Variants of a minibinder against an HTH luxR-type domain

The target is the HTH luxR-type domain-containing protein from Betaproteobacteria.

Target sequence: MQRGPDPFSSREREILNLLAAGMSDKQVARALGISDQTARKHRTHLLGKTASPNLCALLHTAVLSGWLNVPFPVAKPGSP

Starting binder sequence: SERLREEGRQYLKLKRRFLRGMAAYAAMLREYAGDRRKRAEIRRPARELRRFWRVVQKLAREDAADIRAAEQ

Backbone model:
Amino acid sequence: MQRGPDPFSSREREILNLLAAGMSDKQVARALGISDQTARKHRTHLLGKTASPNLCALLHTAVLSGWLNVPFPVAKPGSP
Amino acid sequence: SERLREEGRQYLKLKRRFLRGMAAYAAMLREYAGDRRKRAEIRRPARELRRFWRVVQKLAREDAADIRAAEQ
Repeated sequence: MQRGPDPFSSREREILNLLAAGMSDKQVARALGISDQTARKHRTHLLGKTASPNLCALLHTAVLSGWLNVPFPVAKPGSP
Repeated sequence: SERLREEGRQYLKLKRRFLRGMAAYAAMLREYAGDRRKRAEIRRPARELRRFWRVVQKLAREDAADIRAAEQ
């Protein structure tokens, strides 16, 4: 596996994808069949693991690192 | 507060990236005026990028609200 020094477990990836879809902790809890408190604990764990002070920082890091599939256009450098 | 300012800084970084991406798709659509096939290929990811941007805006509002509530 290409599991390098960091990345997410399957569970953590699942949580990341739900958070990136705009789900609250309560919505995540219902989607996964867990308590609201457990869902918040997962969110807090992801923030700590990525040294992200808030969800926007987590999303910014995830976008830059390619952890989320966001279709930014390919930049055209000053050409050819 | 410091938490609100930090949240604002991260939001601005995301906002700039998304606005640049959406502007780039708009420019590509102008470049390929008259090319129906190419424009269709551009519109699909452009819509997806806008959808993702709306999620980011929602999350930023919720983060700010949560921070304010916690500071009461």

Every structure and every effect on binding described here is computed, not measured.

The first mutant is G21Q, in the binder's first helix, where the glycine only grazes target P73. Predicted affinity decreases, and the starting sequence remains the working design. With glutamine, the binder has no reliable placement on the target. A full side chain may be too large for the space beside that proline.

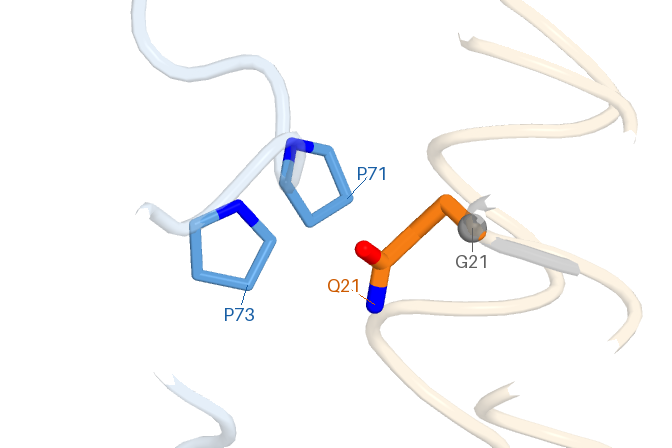
G21Q near target P71 and P73, with the old residue in gray, the new one in orange and target residues in blue. Here and below, any dashes link polar atoms that lie close in one sampled model; the text follows the consensus of the predictions, so the two can differ.

E31Q alters a first-helix glutamate that forms a salt bridge with target K76. Predicted affinity is essentially unchanged, and the edit is not kept. The neutral glutamine makes no lasting contact with the target, which suggests that the charge pair contributes little.

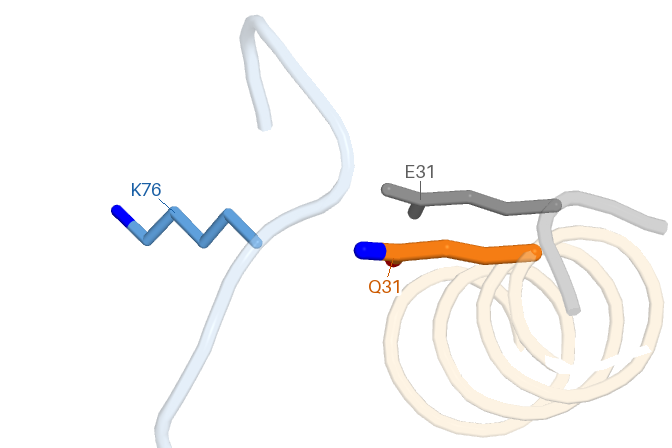
E31Q shown with target K76.

In the second helix, K58R replaces a lysine that hydrogen-bonds to the backbone of target G22. Predicted binding is about as strong as before, so lysine stays. Arginine makes the same bond, although binder Q10 and L14 lose contact with target C56, and L14 also leaves target L59. Either long, basic side chain seems able to serve as the donor.

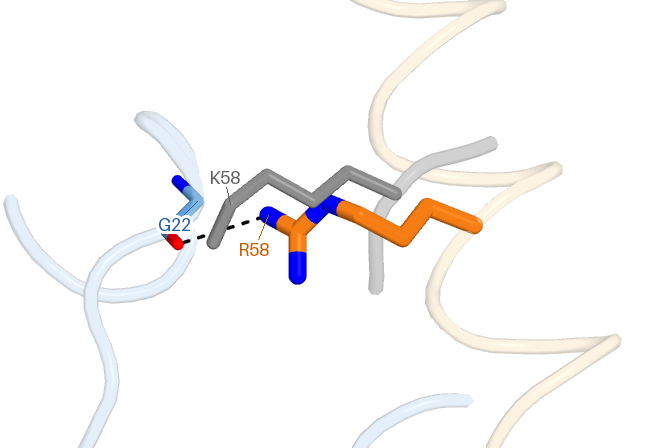
K58R beside target G22.

E31Y returns to the glutamate paired with target K76, this time with an aromatic residue. Predicted affinity holds level, and the working design is unaltered. Tyrosine finds no steady partner. Since both replacements give up the salt bridge without evident cost, this position is probably peripheral.

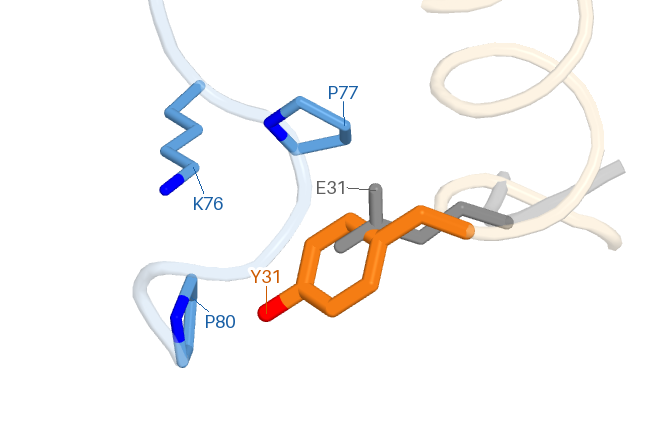
E31Y with target K76, P77 and P80.

Y25L changes a first-helix tyrosine that lies against target P73 and hydrogen-bonds to the backbone of target P71. The mutant is expected to be a weaker binder and is set aside. Its position on the target is uncertain. Leucine is hydrophobic but has neither a hydroxyl nor a flat ring to lay against proline, and either loss could matter.

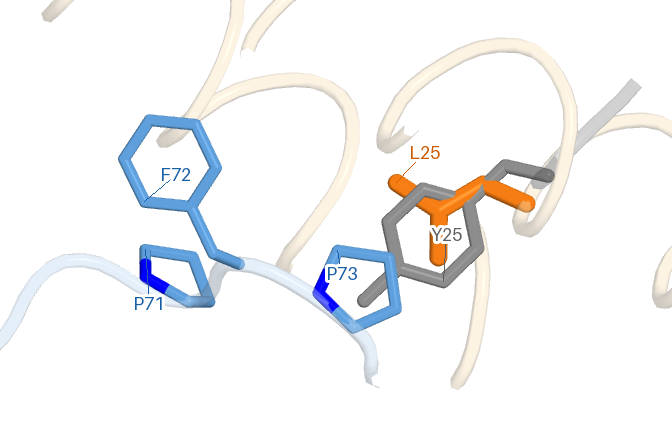
Y25L next to target P71, F72 and P73.

L49F enlarges a second-helix leucine that touches target P71 and F72. There is no appreciable change in predicted affinity, and leucine is retained. The phenylalanine spreads along the target loop from V70 to P73, while binder L59 loses contact with target L59. Broader coverage here may be offset by poorer packing farther along the helix.

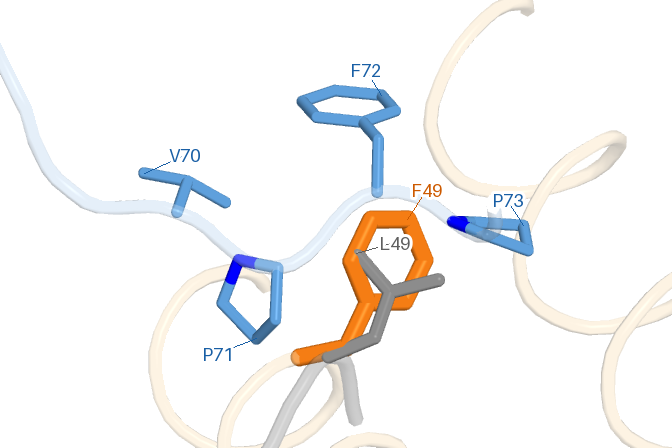
L49F alongside target V70, P71, F72 and P73.

Y25G removes the side chain that reaches the target's P71 backbone and P73 ring. Predicted affinity is much lower, so tyrosine stays. No dependable bound arrangement emerges. Glycine gives up even the hydrophobic bulk that leucine offers and also tends to destabilize helices, which plausibly explains the larger penalty.

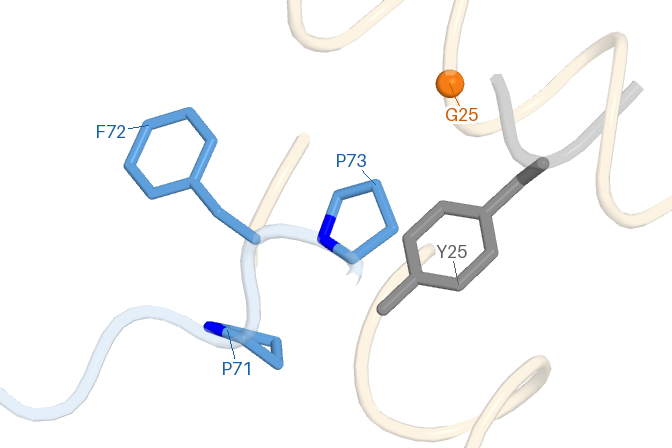
Y25G overlaid on the working design's pose, with target P71, F72 and P73.

L49V shortens the leucine resting on target P71 and F72. Predicted binding is far weaker, and the edit is dropped. The complex can no longer be modelled with confidence. Given that phenylalanine is tolerated, the position appears to need at least leucine's reach, and valine's branching next to the backbone may also suit the helix poorly.

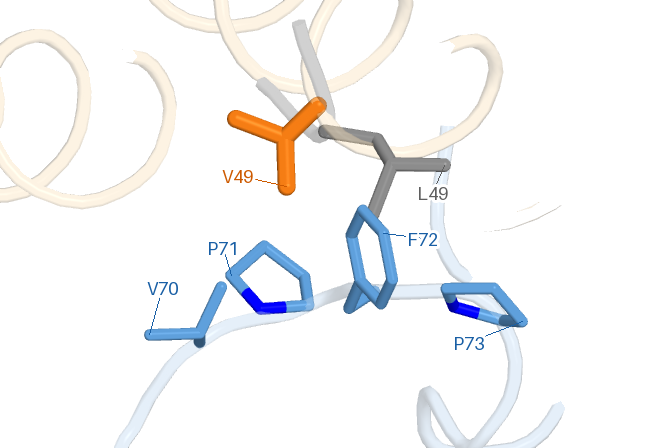
L49V with target V70, P71, F72 and P73.

P45K replaces a second-helix proline that contacts target P71. Predicted affinity increases, and this mutant becomes the working design. Lysine keeps that contact. Binder F52 now also meets target V63 and F72, while binder F18 withdraws from target V70 and F72. Proline cannot donate a backbone hydrogen bond, so the gain may come from a more regular helix that seats F52 better, with no need to invoke lysine's charge.

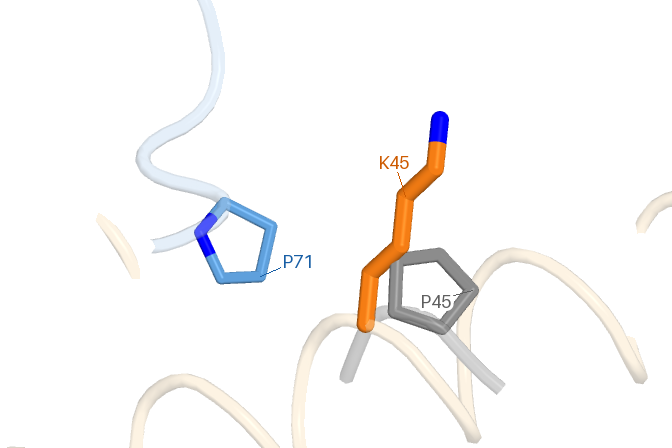
P45K beside target P71.

L59A trims a second-helix leucine that, in the working design, touches target G22 and L55. Predicted binding is stronger, and the edit is carried forward. Alanine still meets target L55. Binder D63 gains contact with target N54 and a hydrogen bond to the backbone of target C56, and binder Q10 bonds to target H60. Meanwhile, binder E6, E7 and Q10 stop packing against target P53, N54 and C56, respectively. The smaller residue may let D63 settle more closely against the target.

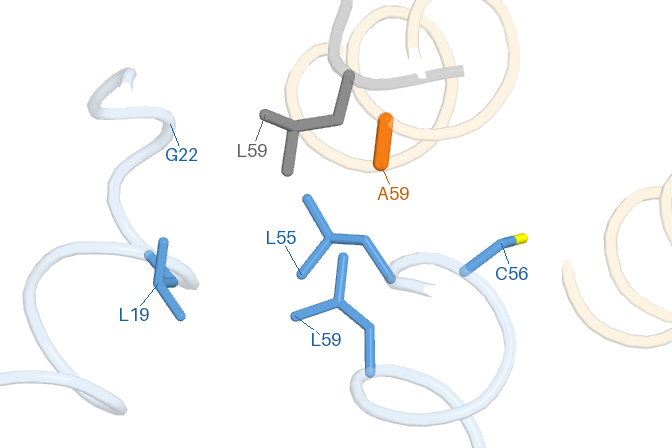
Binder L59A among target L19, G22, L55, C56 and L59.

In the first helix, Q10V exchanges the glutamine that touches target A57 and hydrogen-bonds to target H60. The mutant is expected to be a stronger binder and takes over as the working design. Valine nestles against C56, A57 and H60 on the target helix. Compact nonpolar packing appears to be worth more on this surface than the bond from a flexible polar side chain.

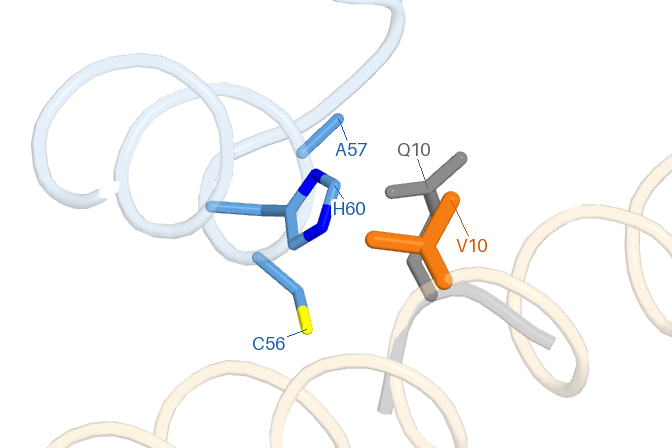
Q10V facing target C56, A57 and H60.

One helical turn away, E7L replaces a glutamate that now hydrogen-bonds to target N54. Predicted affinity is higher, so the edit joins the working design. Leucine gives up the bond and lies against target C56, and binder E6 regains contact with target P53. Cysteine is fairly nonpolar, and leucine probably extends the hydrophobic cover that binder V10 and Y11 give it.

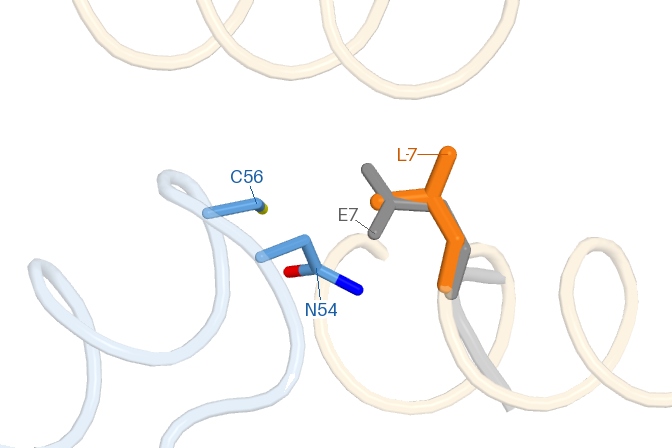
E7L near target N54 and C56.

A33P changes a binder loop alanine that has no persistent contact with the target. Predicted affinity stays about the same, and alanine is kept. Proline finds no partner either. The loop presumably accommodates the restricted backbone without disturbing the binding face.

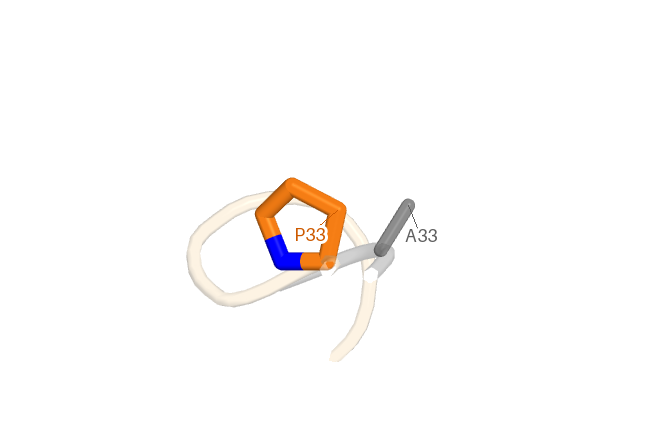
A33P, with no target residue close enough to be drawn.

L7P puts proline in place of the first-helix leucine covering target C56. Predicted affinity decreases, and leucine remains. Proline only brushes target N54, while binder E6 loses target P53 and binder Y11 loses target C56. The likely cause is lost leucine packing together with a local distortion of the helix.

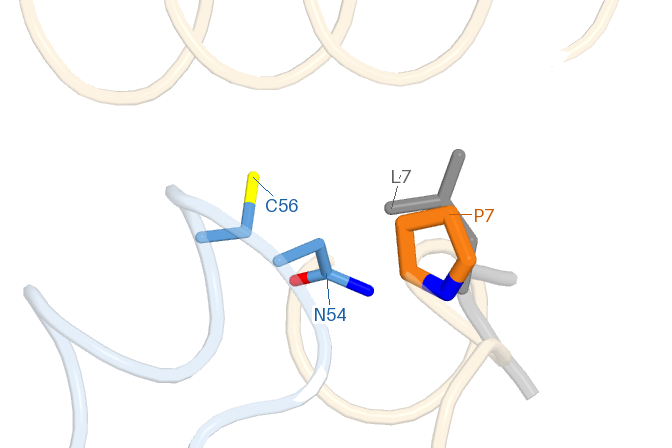
L7P with target N54 and C56.

E48V swaps a second-helix glutamate that leans on target P71. Predicted binding is neither clearly stronger nor weaker, so the edit is left out. Valine touches the same proline, suggesting that a little hydrocarbon surface suffices and the charge matters little.

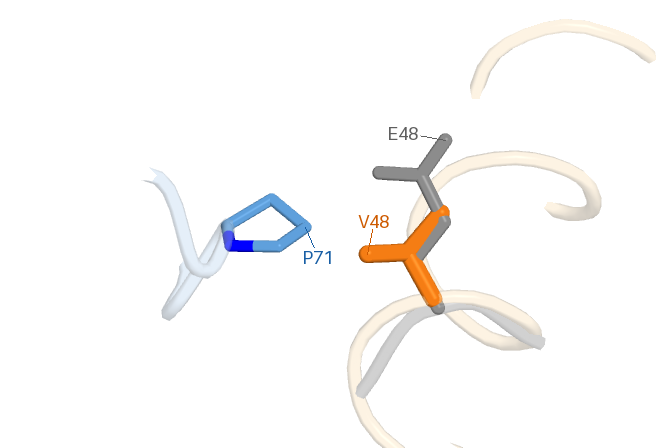
E48V next to target P71.

V55A shrinks a second-helix valine lying across target A20, A21 and G22, at the end of a target helix. The mutant has similar predicted affinity and is not adopted. Alanine touches only target A21, while binder E62 and D66 form salt bridges with target R43 and R40, respectively. These may compensate for the reduced packing, though the contacts alone cannot establish that.

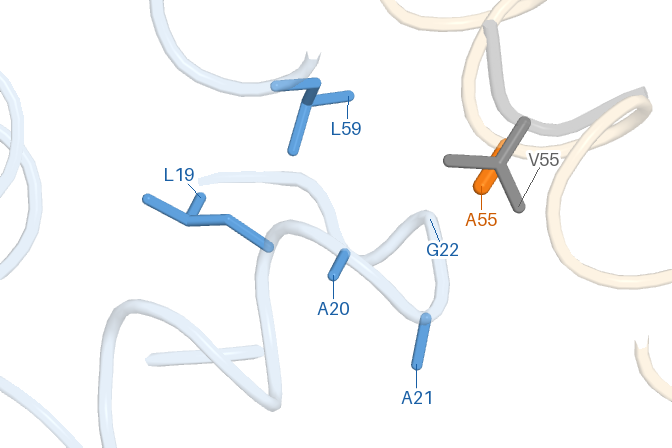
V55A with target L19, A20, A21, G22 and L59.

R17M replaces a first-helix arginine that rests against target F72. Predicted affinity hardly moves, and arginine stays. Methionine keeps that contact and also reaches target V63 and L64. The contacts do not explain why this added hydrophobic packing brings no benefit.

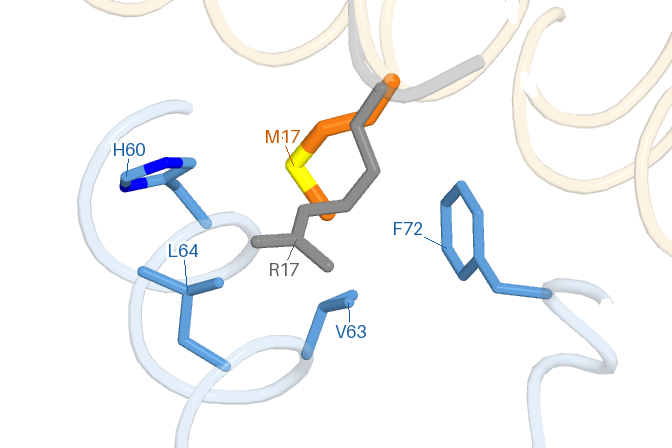
R17M among target H60, V63, L64 and F72.

V55F introduces an aromatic ring where valine meets target A20, A21 and G22. Predicted affinity decreases sharply, and valine is retained. Phenylalanine lies instead against target L19, L55 and L59. Binder F52 picks up target A20, but binder K58 loses its bond to the target G22 backbone and binder E6 leaves target P53. Since alanine is tolerated, excess bulk probably shifts the binder out of its preferred seat.

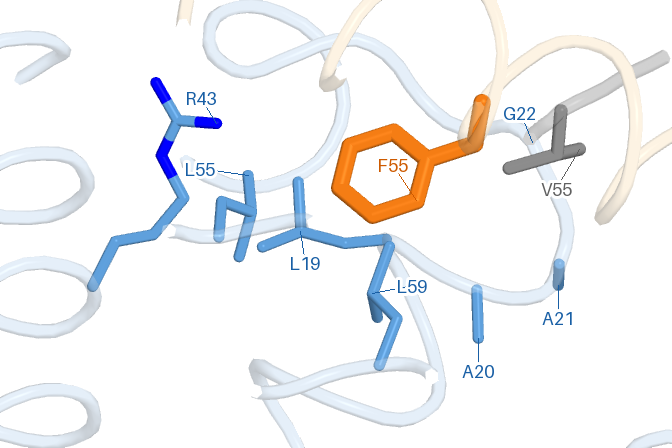
V55F with target L19, A20, A21, G22, R43, L55 and L59.

D63L alters a second-helix aspartate that touches target N54 and L55 and hydrogen-bonds to the backbone of target L55 and C56. This mutant is expected to be a much weaker binder and is not kept. It has no trustworthy placement on the target. Aspartate likely caps the start of the target helix by accepting bonds from exposed backbone NH groups, which leucine's side chain cannot do.

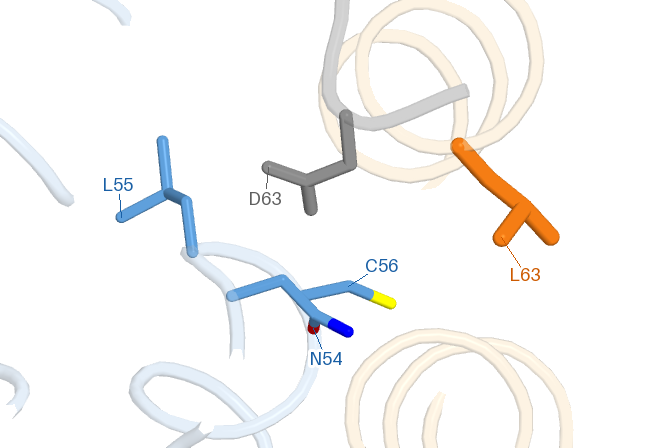
D63L overlaid on the working design's pose, with target N54, L55 and C56.

The best design of the series carries E7L/Q10V/P45K/L59A. Its predicted affinity is much higher than that of the starting binder, and its interface is modelled with confidence.

Final binder sequence: SERLRELGRVYLKLKRRFLRGMAAYAAMLREYAGDRRKRAEIRRKARELRRFWRVVQKAAREDAADIRAAEQ

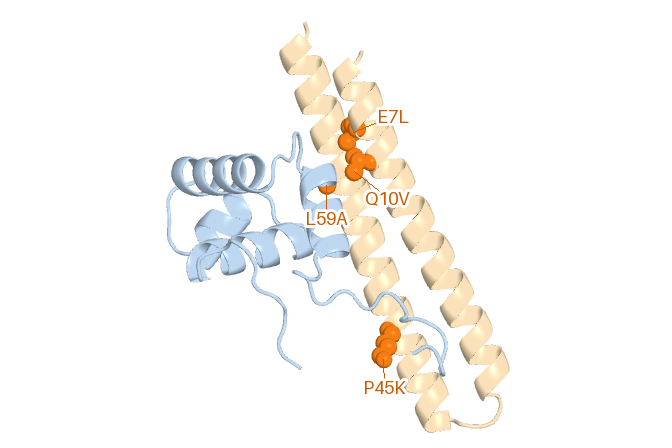
The whole final complex, with the target in pale blue, the binder in pale orange and the side chains that differ from the start as orange spheres.

Against this target, the predictions favor nonpolar packing combined with hydrogen bonds to the target backbone. On the binder's first helix, that means leucine at 7 and valine at 10, which together cover target C56, A57 and H60, and tyrosine at 25 against the target's P71 to P73 loop. On the second helix, position 49 needs a hydrophobic residue with the reach of leucine or phenylalanine. Binder F52 spans target L59, V63, L68, V70 and F72, although no mutant tests it directly. Small side chains are preferred farther along, valine or alanine at 55 and alanine at 59. Lysine or arginine at 58 can bond to the backbone of target G22, and aspartate is favored at 63, facing the backbone of target L55 and C56.

The predictions disfavor proline at the binder's helical positions 7 and 45, glutamine in place of G21, smaller residues at 25 or 49, an aromatic ring at 55 and leucine at 63. They are largely indifferent to the edits tried at 17, 31, 33 and 48, so an extra contact or a peripheral salt bridge is not by itself a reason to expect stronger binding.